Editing a minibinder against a bacterial NUDIX domain

The target was a bacterial protein with a NUDIX domain, a fold best known from enzymes that hydrolyze nucleoside diphosphate derivatives. The site ran along its extended N-terminal segment and across neighboring strands and loops to a helix near the C-terminus. All structures and binding outcomes here were computed, not measured.

Target sequence: MKFSLLQFPHMDDRIHTVGCVAFKDKSALLVLHGESAQHLTGVWGLPGGRLDEGEDLLDAAAREFEEETGLAADKSTMVKLPTIYQGDIKRKSGEILKTFWNVFLVKDFAGELRGSDETVPQWVPIEHVSKLANLLPNTENAILEALPLFQS

Starting binder, 69 residues: MKTLTINAKAEIGDTTYRLEIAKPPEYPDFNVNIYYEDGRLAPHLGFSDEELKEIRKFARKLIKKAENQ

The binder's first strand paired with the target's backbone between Lys2 and Asp12, while its helix covered the target's Met1 and Phe3. Each candidate was made from the best design so far and compared with it. Below, edited residues are the binder's, and the residues they touch are the target's.

The first candidate had phenylalanine in place of Ile55 and lysine in place of Phe58, both in the helix. Ile55 had rested on the target's Phe3, and Phe58 on Phe3 and Ser4. The predicted effect on binding was negative, and the edits were dropped. Phe55 reached Met1 as well as Phe3, while Lys58 kept Phe3 but lost Ser4. A charged chain may cover this nonpolar patch less well than a ring, though either edit could have been responsible.

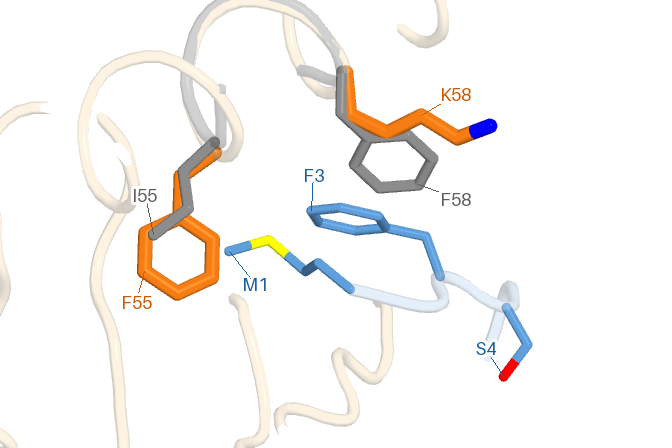
Phenylalanine in place of Ile55 and lysine in place of Phe58 near Met1, Phe3 and Ser4, with old side chains gray, new ones orange and target residues blue. Each close-up shows one of several predicted models, with close polar atoms joined by dashes; a bond that most other predictions lack is treated as absent in the text.

Next came threonine in place of Asn31, on the third strand. The asparagine had hydrogen-bonded to the target's Lys80 and the backbone of Leu81 and Pro82, and touched Pro82 and Ile84. The thing to know about this edit is that it weakened the modelled interaction, so Asn31 stayed. Threonine kept only the Ile84 contact. Its short, branched side chain probably could not match an amide that both donates and accepts hydrogen bonds farther out.

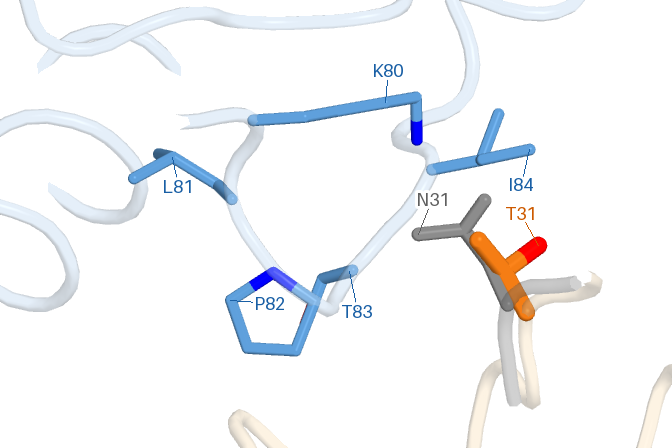
Threonine in place of Asn31, with the target's Lys80, Leu81, Pro82, Thr83 and Ile84.

On the first strand, a candidate combined valine in place of Thr5 with glutamine in place of Lys9. Thr5 had paired with and leaned on the target's His10, and Lys9 had paired with Ser4 and touched Leu6. With both edits, the binder was predicted to bind more tightly, and this became the best design so far. The backbone pairing survived, and Val5 gave up an additional hydrogen bond to His10 while gaining contact with Asp12. Valine suits strands, and removing the lysine's charge may have helped, but neither edit was tested alone.

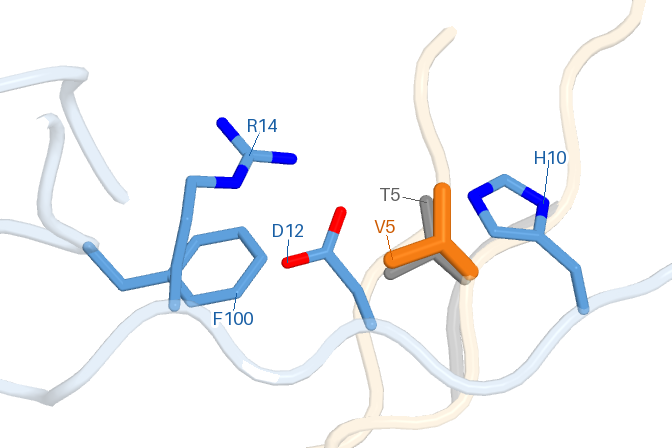
Valine in place of Thr5, with the target's His10, Asp12, Arg14 and Phe100.

Then came proline in place of Gln9 and alanine in place of Pro24. Gln9 had paired with the target's Ser4 and touched Leu6, while Pro24, in a loop, lay against His16. The model suggested that affinity was far lower than before, and both edits were discarded. Ala24 still met His16, but Pro9 merely touched Ser4, and the salt bridge from the binder's Glu20 to the target's Arg14 disappeared. Proline has no backbone NH to donate, making broken strand pairing the likeliest cause.

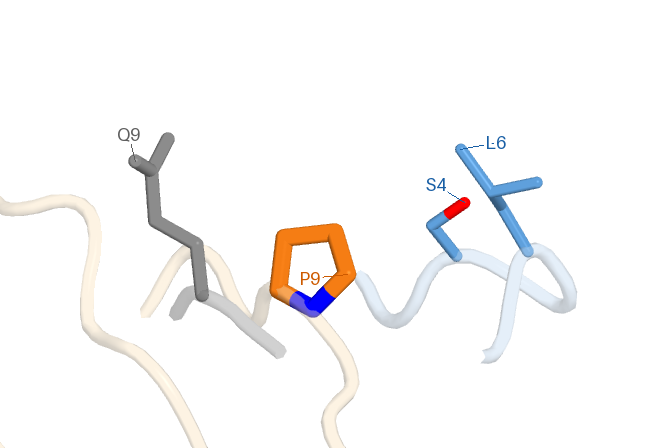
Proline in place of Gln9, with the target's Ser4 and Leu6.

Another candidate had histidine in place of Asn31 and valine in place of Pro43. Asn31 had bonded to the target's Lys80, Leu81 and Pro82, while Pro43, in a loop, had no consistent partner. The computed effect on binding was strongly negative, and neither edit was kept. His31 touched Lys80 and Ile84 without hydrogen bonding, Val43 found no partner either, and the binder's Glu20 again lost its salt bridge. As with threonine, losing the amide's bonds was the probable problem.

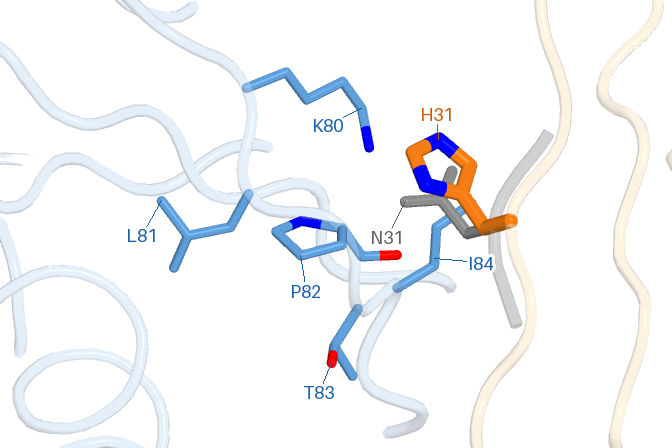
Histidine in place of Asn31, with the target's Lys80, Leu81, Pro82, Thr83 and Ile84.

Isoleucine in place of Asn7 was tried with glutamate in place of Gln9. Asn7 had paired with the target's Leu6 and touched Gln7, and Gln9 had paired with Ser4. These edits left the predicted interaction essentially alone and were not adopted. Ile7 paired with and touched both Leu6 and Gln7, and Glu9 added a hydrogen bond to Ser4. The extra contacts brought no clear gain, perhaps because the backbone already did most of the work here.

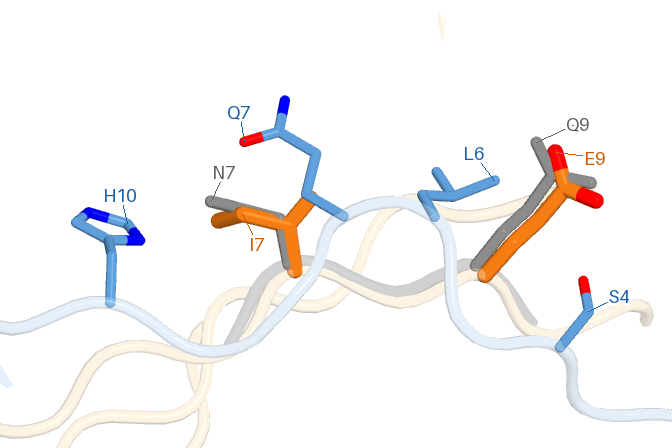
Isoleucine in place of Asn7 and glutamate in place of Gln9, with the target's Ser4, Leu6, Gln7 and His10.

On the second strand came leucine in place of Ala22, whose methyl group had only grazed the target's Ile84 and Phe100. Once it was in, the binder was expected to hold the target more tightly, and the edit was carried forward. Leu22 settled against both residues, apparently filling a hydrophobic space that alanine had left open. The prediction improved even though the binder's Glu20 lost its salt bridge to the target's Arg14, suggesting that this bridge was dispensable.

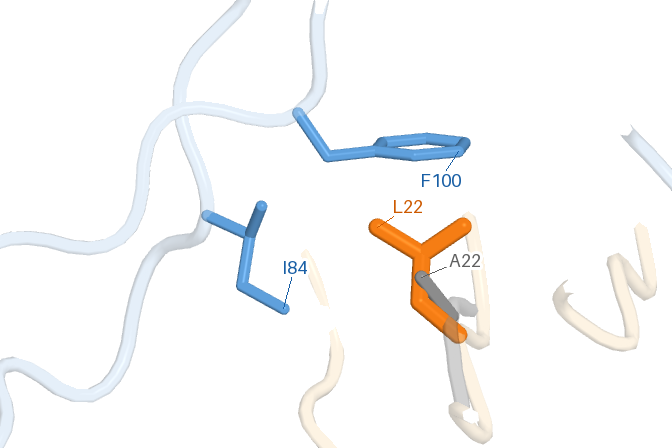
Leucine in place of Ala22, with the target's Ile84 and Phe100.

The next edit was proline in place of Thr3, early in the first strand. The threonine had paired with the target's Asp12, hydrogen-bonded to His16 and touched Phe100. The model put affinity far lower than before, and Thr3 was retained. Pro3 kept a backbone bond to Asp12 and touched His16 and Phe100, but the hydrogen bond to His16 vanished, and the binder's Leu4 slipped from the target's Met11 to Pro9. Both the missing hydroxyl and the rigid ring probably hurt.

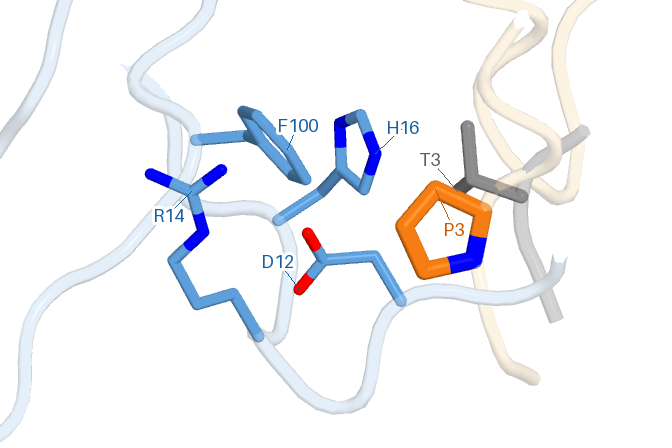
Proline in place of Thr3, with the target's Asp12, Arg14, His16 and Phe100.

Isoleucine in place of Pro24 followed, where the loop's proline had rested on the target's His16. The predicted effect on binding was positive, making this the best design so far. Ile24 touched the same histidine, and the binder's Tyr27 gained a hydrogen bond to the backbone of the target's Leu57. Releasing proline's constraint may have let the loop settle closer while keeping a sizable nonpolar group against His16.

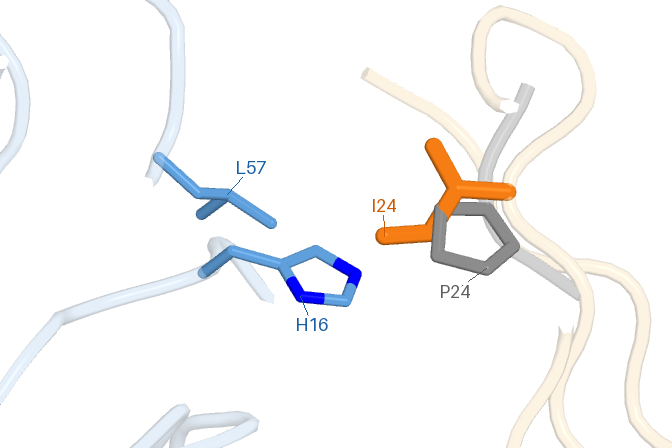
Isoleucine in place of Pro24, with the target's His16 and Leu57.

A further candidate had valine in place of Thr3 and tyrosine in place of Asn7. Besides their backbone pairing, Thr3 had hydrogen-bonded to the target's His16, and Asn7 by now to Gln7. Together the edits weakened the computed interaction and were set aside. Both of those bonds went, although the pairing held, Val3 still touched Phe100 and Tyr7 reached His10. Valine is shaped like threonine without the hydroxyl, so this again pointed toward the His16 bond, though tyrosine may have shared the blame.

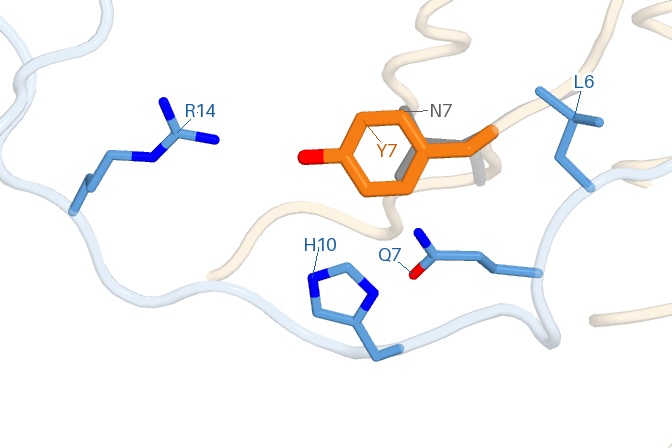
Tyrosine in place of Asn7, with the target's Leu6, Gln7, His10 and Arg14.

Glycine in place of Ala8 was then combined with phenylalanine in place of Pro43. Ala8, on the first strand, had brushed the target's Ser4, Leu5 and Leu6, and Pro43 had just skimmed Glu145. With these edits the binder was predicted to bind about as before, so they were not kept. Gly8 remained marginal, while Phe43 lay against Asn141, Leu144 and Glu145 on the target's helix. The binder's Leu19 lost the target's Phe3, and gains and losses may have cancelled.

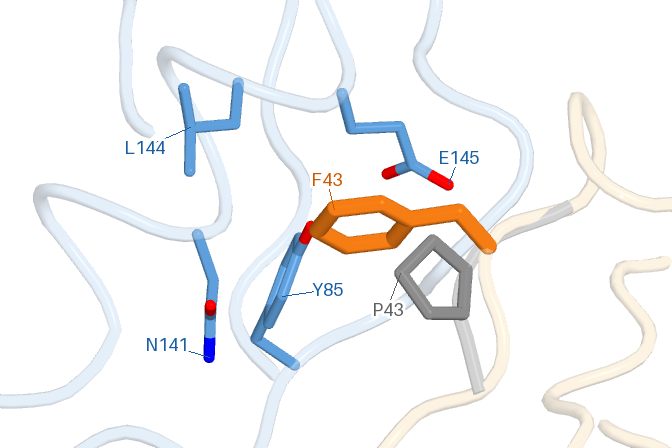
Phenylalanine in place of Pro43, with the target's Tyr85, Asn141, Leu144 and Glu145.

Glycine in place of Ala8, with its faint contacts, also appeared alongside lysine in place of Tyr35, a third-strand residue with no regular partner. The model left affinity about where it was, and the best design so far stood. Neither new residue engaged the target any further, which plausibly explained the indifference.

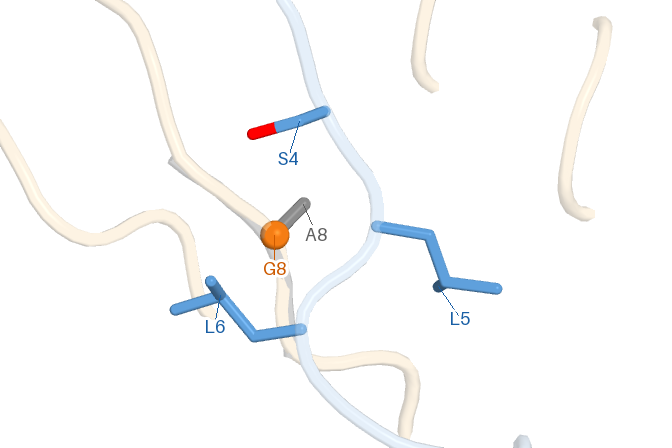
Glycine in place of Ala8, with the target's Ser4, Leu5 and Leu6.

Next was leucine in place of Asn7, which had paired with the target's Leu6 and Gln7 and made a further hydrogen bond to Gln7. The modelled effect on binding was neutral, and the edit was not taken up. Leu7 preserved the pairing and still touched Gln7 without the extra bond. That bond therefore seemed to matter little, which made position 3 the stronger suspect in the earlier valine and tyrosine pair.

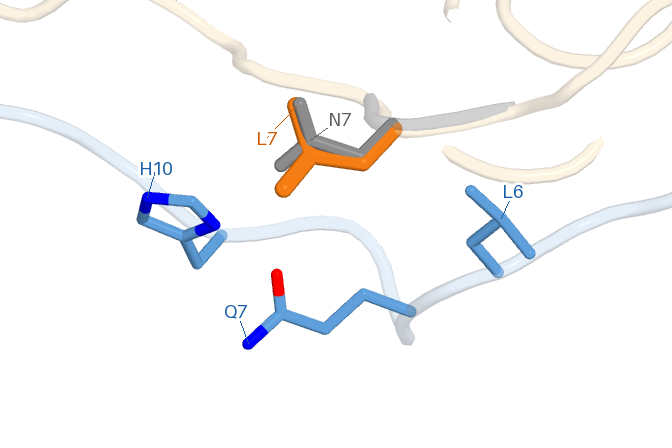
Leucine in place of Asn7, with the target's Leu6, Gln7 and His10.

Glycine in place of Ala8 was also tested alone, removing the methyl group near the target's Ser4, Leu5 and Leu6. It left the predicted interaction much the same, and alanine stayed. The binder's Leu19 lost the target's Phe3 while its Tyr27 picked up Asp56. The methyl group apparently contributed little.

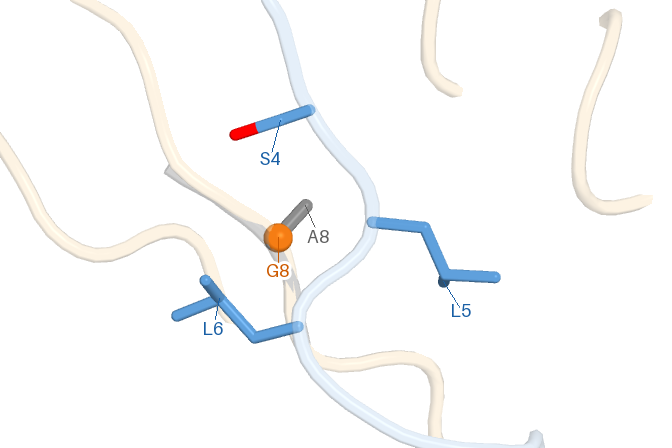
Glycine in place of Ala8 as a single edit, with the target's Ser4, Leu5 and Leu6.

A loop candidate joined phenylalanine in place of Pro43 with serine in place of Leu45. Pro43 had hardly reached the target's Glu145, and Leu45 had sat against Pro148. With both in place, the binder was predicted to bind more tightly, and both were carried forward. Phe43 again covered Asn141, Leu144 and Glu145, and Ser45 kept the Pro148 contact. Since Phe43 had brought no gain beside the neutral Gly8, the serine or the combination probably mattered. A smaller, polar neighbor may have helped the ring settle, but the contacts did not show this.

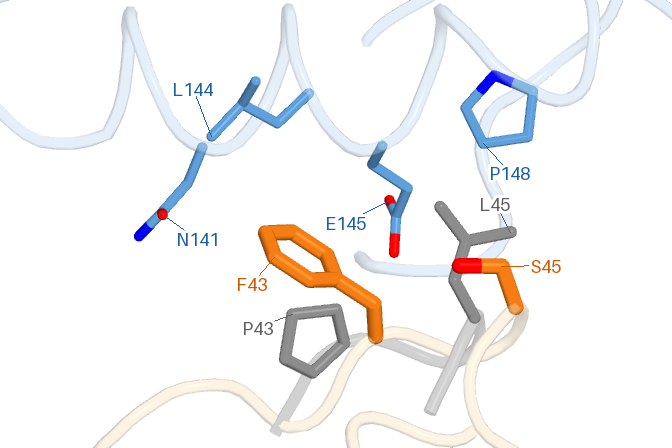
Phenylalanine in place of Pro43 and serine in place of Leu45, with the target's Asn141, Leu144, Glu145 and Pro148.

Then came histidine in place of Val5 and leucine in place of Asn33. Val5 had paired with and touched the target's His10, while Asn33, on the third strand, had touched Thr83 and hydrogen-bonded to the backbone of Ile84. The model suggested much lower affinity, and the pair was rejected. His5 kept its pairing and added a hydrogen bond to Asp12, whereas Leu33 only touched Ile84. Leaving that backbone group without its polar partner was a plausible cause, though the bulkier histidine could also have hurt.

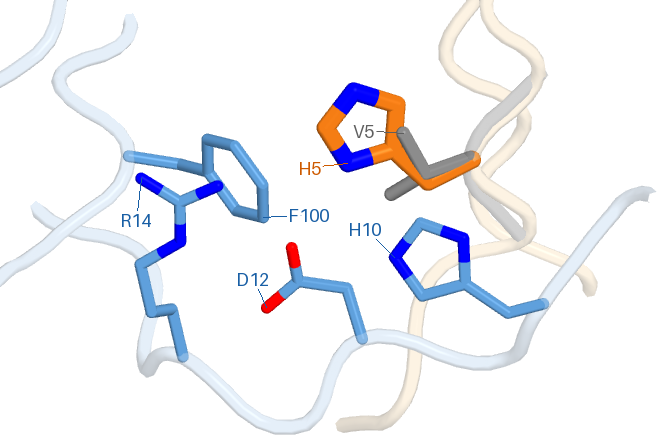
Histidine in place of Val5, with the target's His10, Asp12, Arg14 and Phe100.

Lysine in place of Glu11 reversed the charge of a first-strand residue that had paired with and touched the target's Lys2. The predicted effect on binding was about neutral, and Glu11 stayed. Lys11 lost the side-chain contact but kept the backbone pairing, which seemed to count for more than charge here.

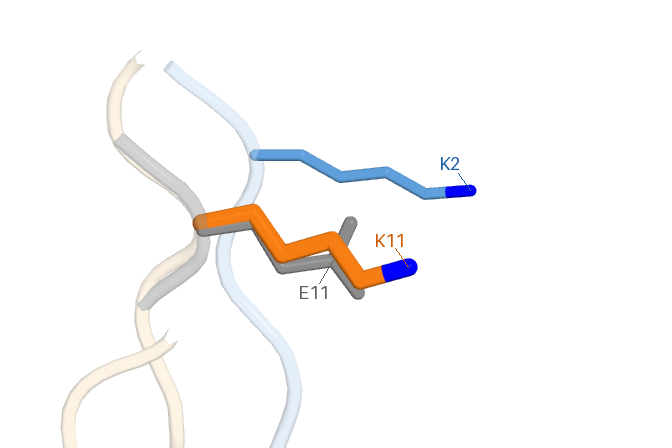
Lysine in place of Glu11, with the target's Lys2.

The best design overall carried Val5, Gln9, Leu22, Ile24, Phe43 and Ser45. It was predicted to bind far better than the start, with a confidently modelled interface.

Final sequence: MKTLVINAQAEIGDTTYRLEILKIPEYPDFNVNIYYEDGRLAFHSGFSDEELKEIRKFARKLIKKAENQ

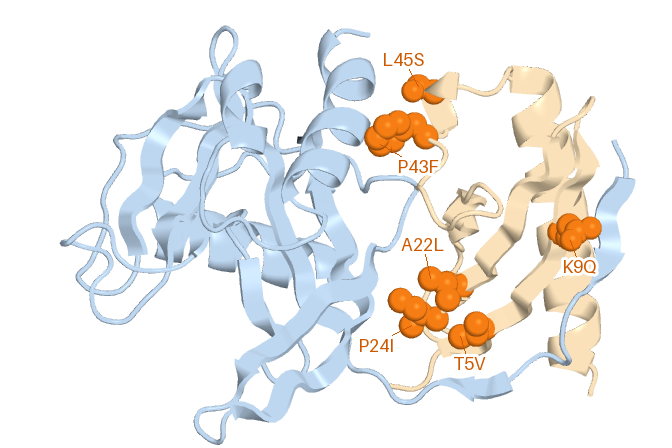
The final complex, with the target pale blue, the binder pale orange and side chains that differ from the start as orange spheres.

Against this target, the predictions favored an unbroken binder strand paired from the target's Lys2 to Asp12, with some freedom in the side chains at binder positions 7, 8 and 11. They favored specific polar anchors: Thr3 for the target's His16, Asn31 for Lys80 and the backbone after it, and probably Asn33 for the Ile84 backbone. They also favored nonpolar side chains nearby, with Leu22 against Ile84 and Phe100, Ile24 against His16, and the original Ile55 and Phe58 over Phe3. Val5 with Gln9, and Phe43 with Ser45 against the target's helix, were supported as pairs. The predictions argued against proline in the pairing strand and against trading the polar anchors for side chains that could not make their hydrogen bonds.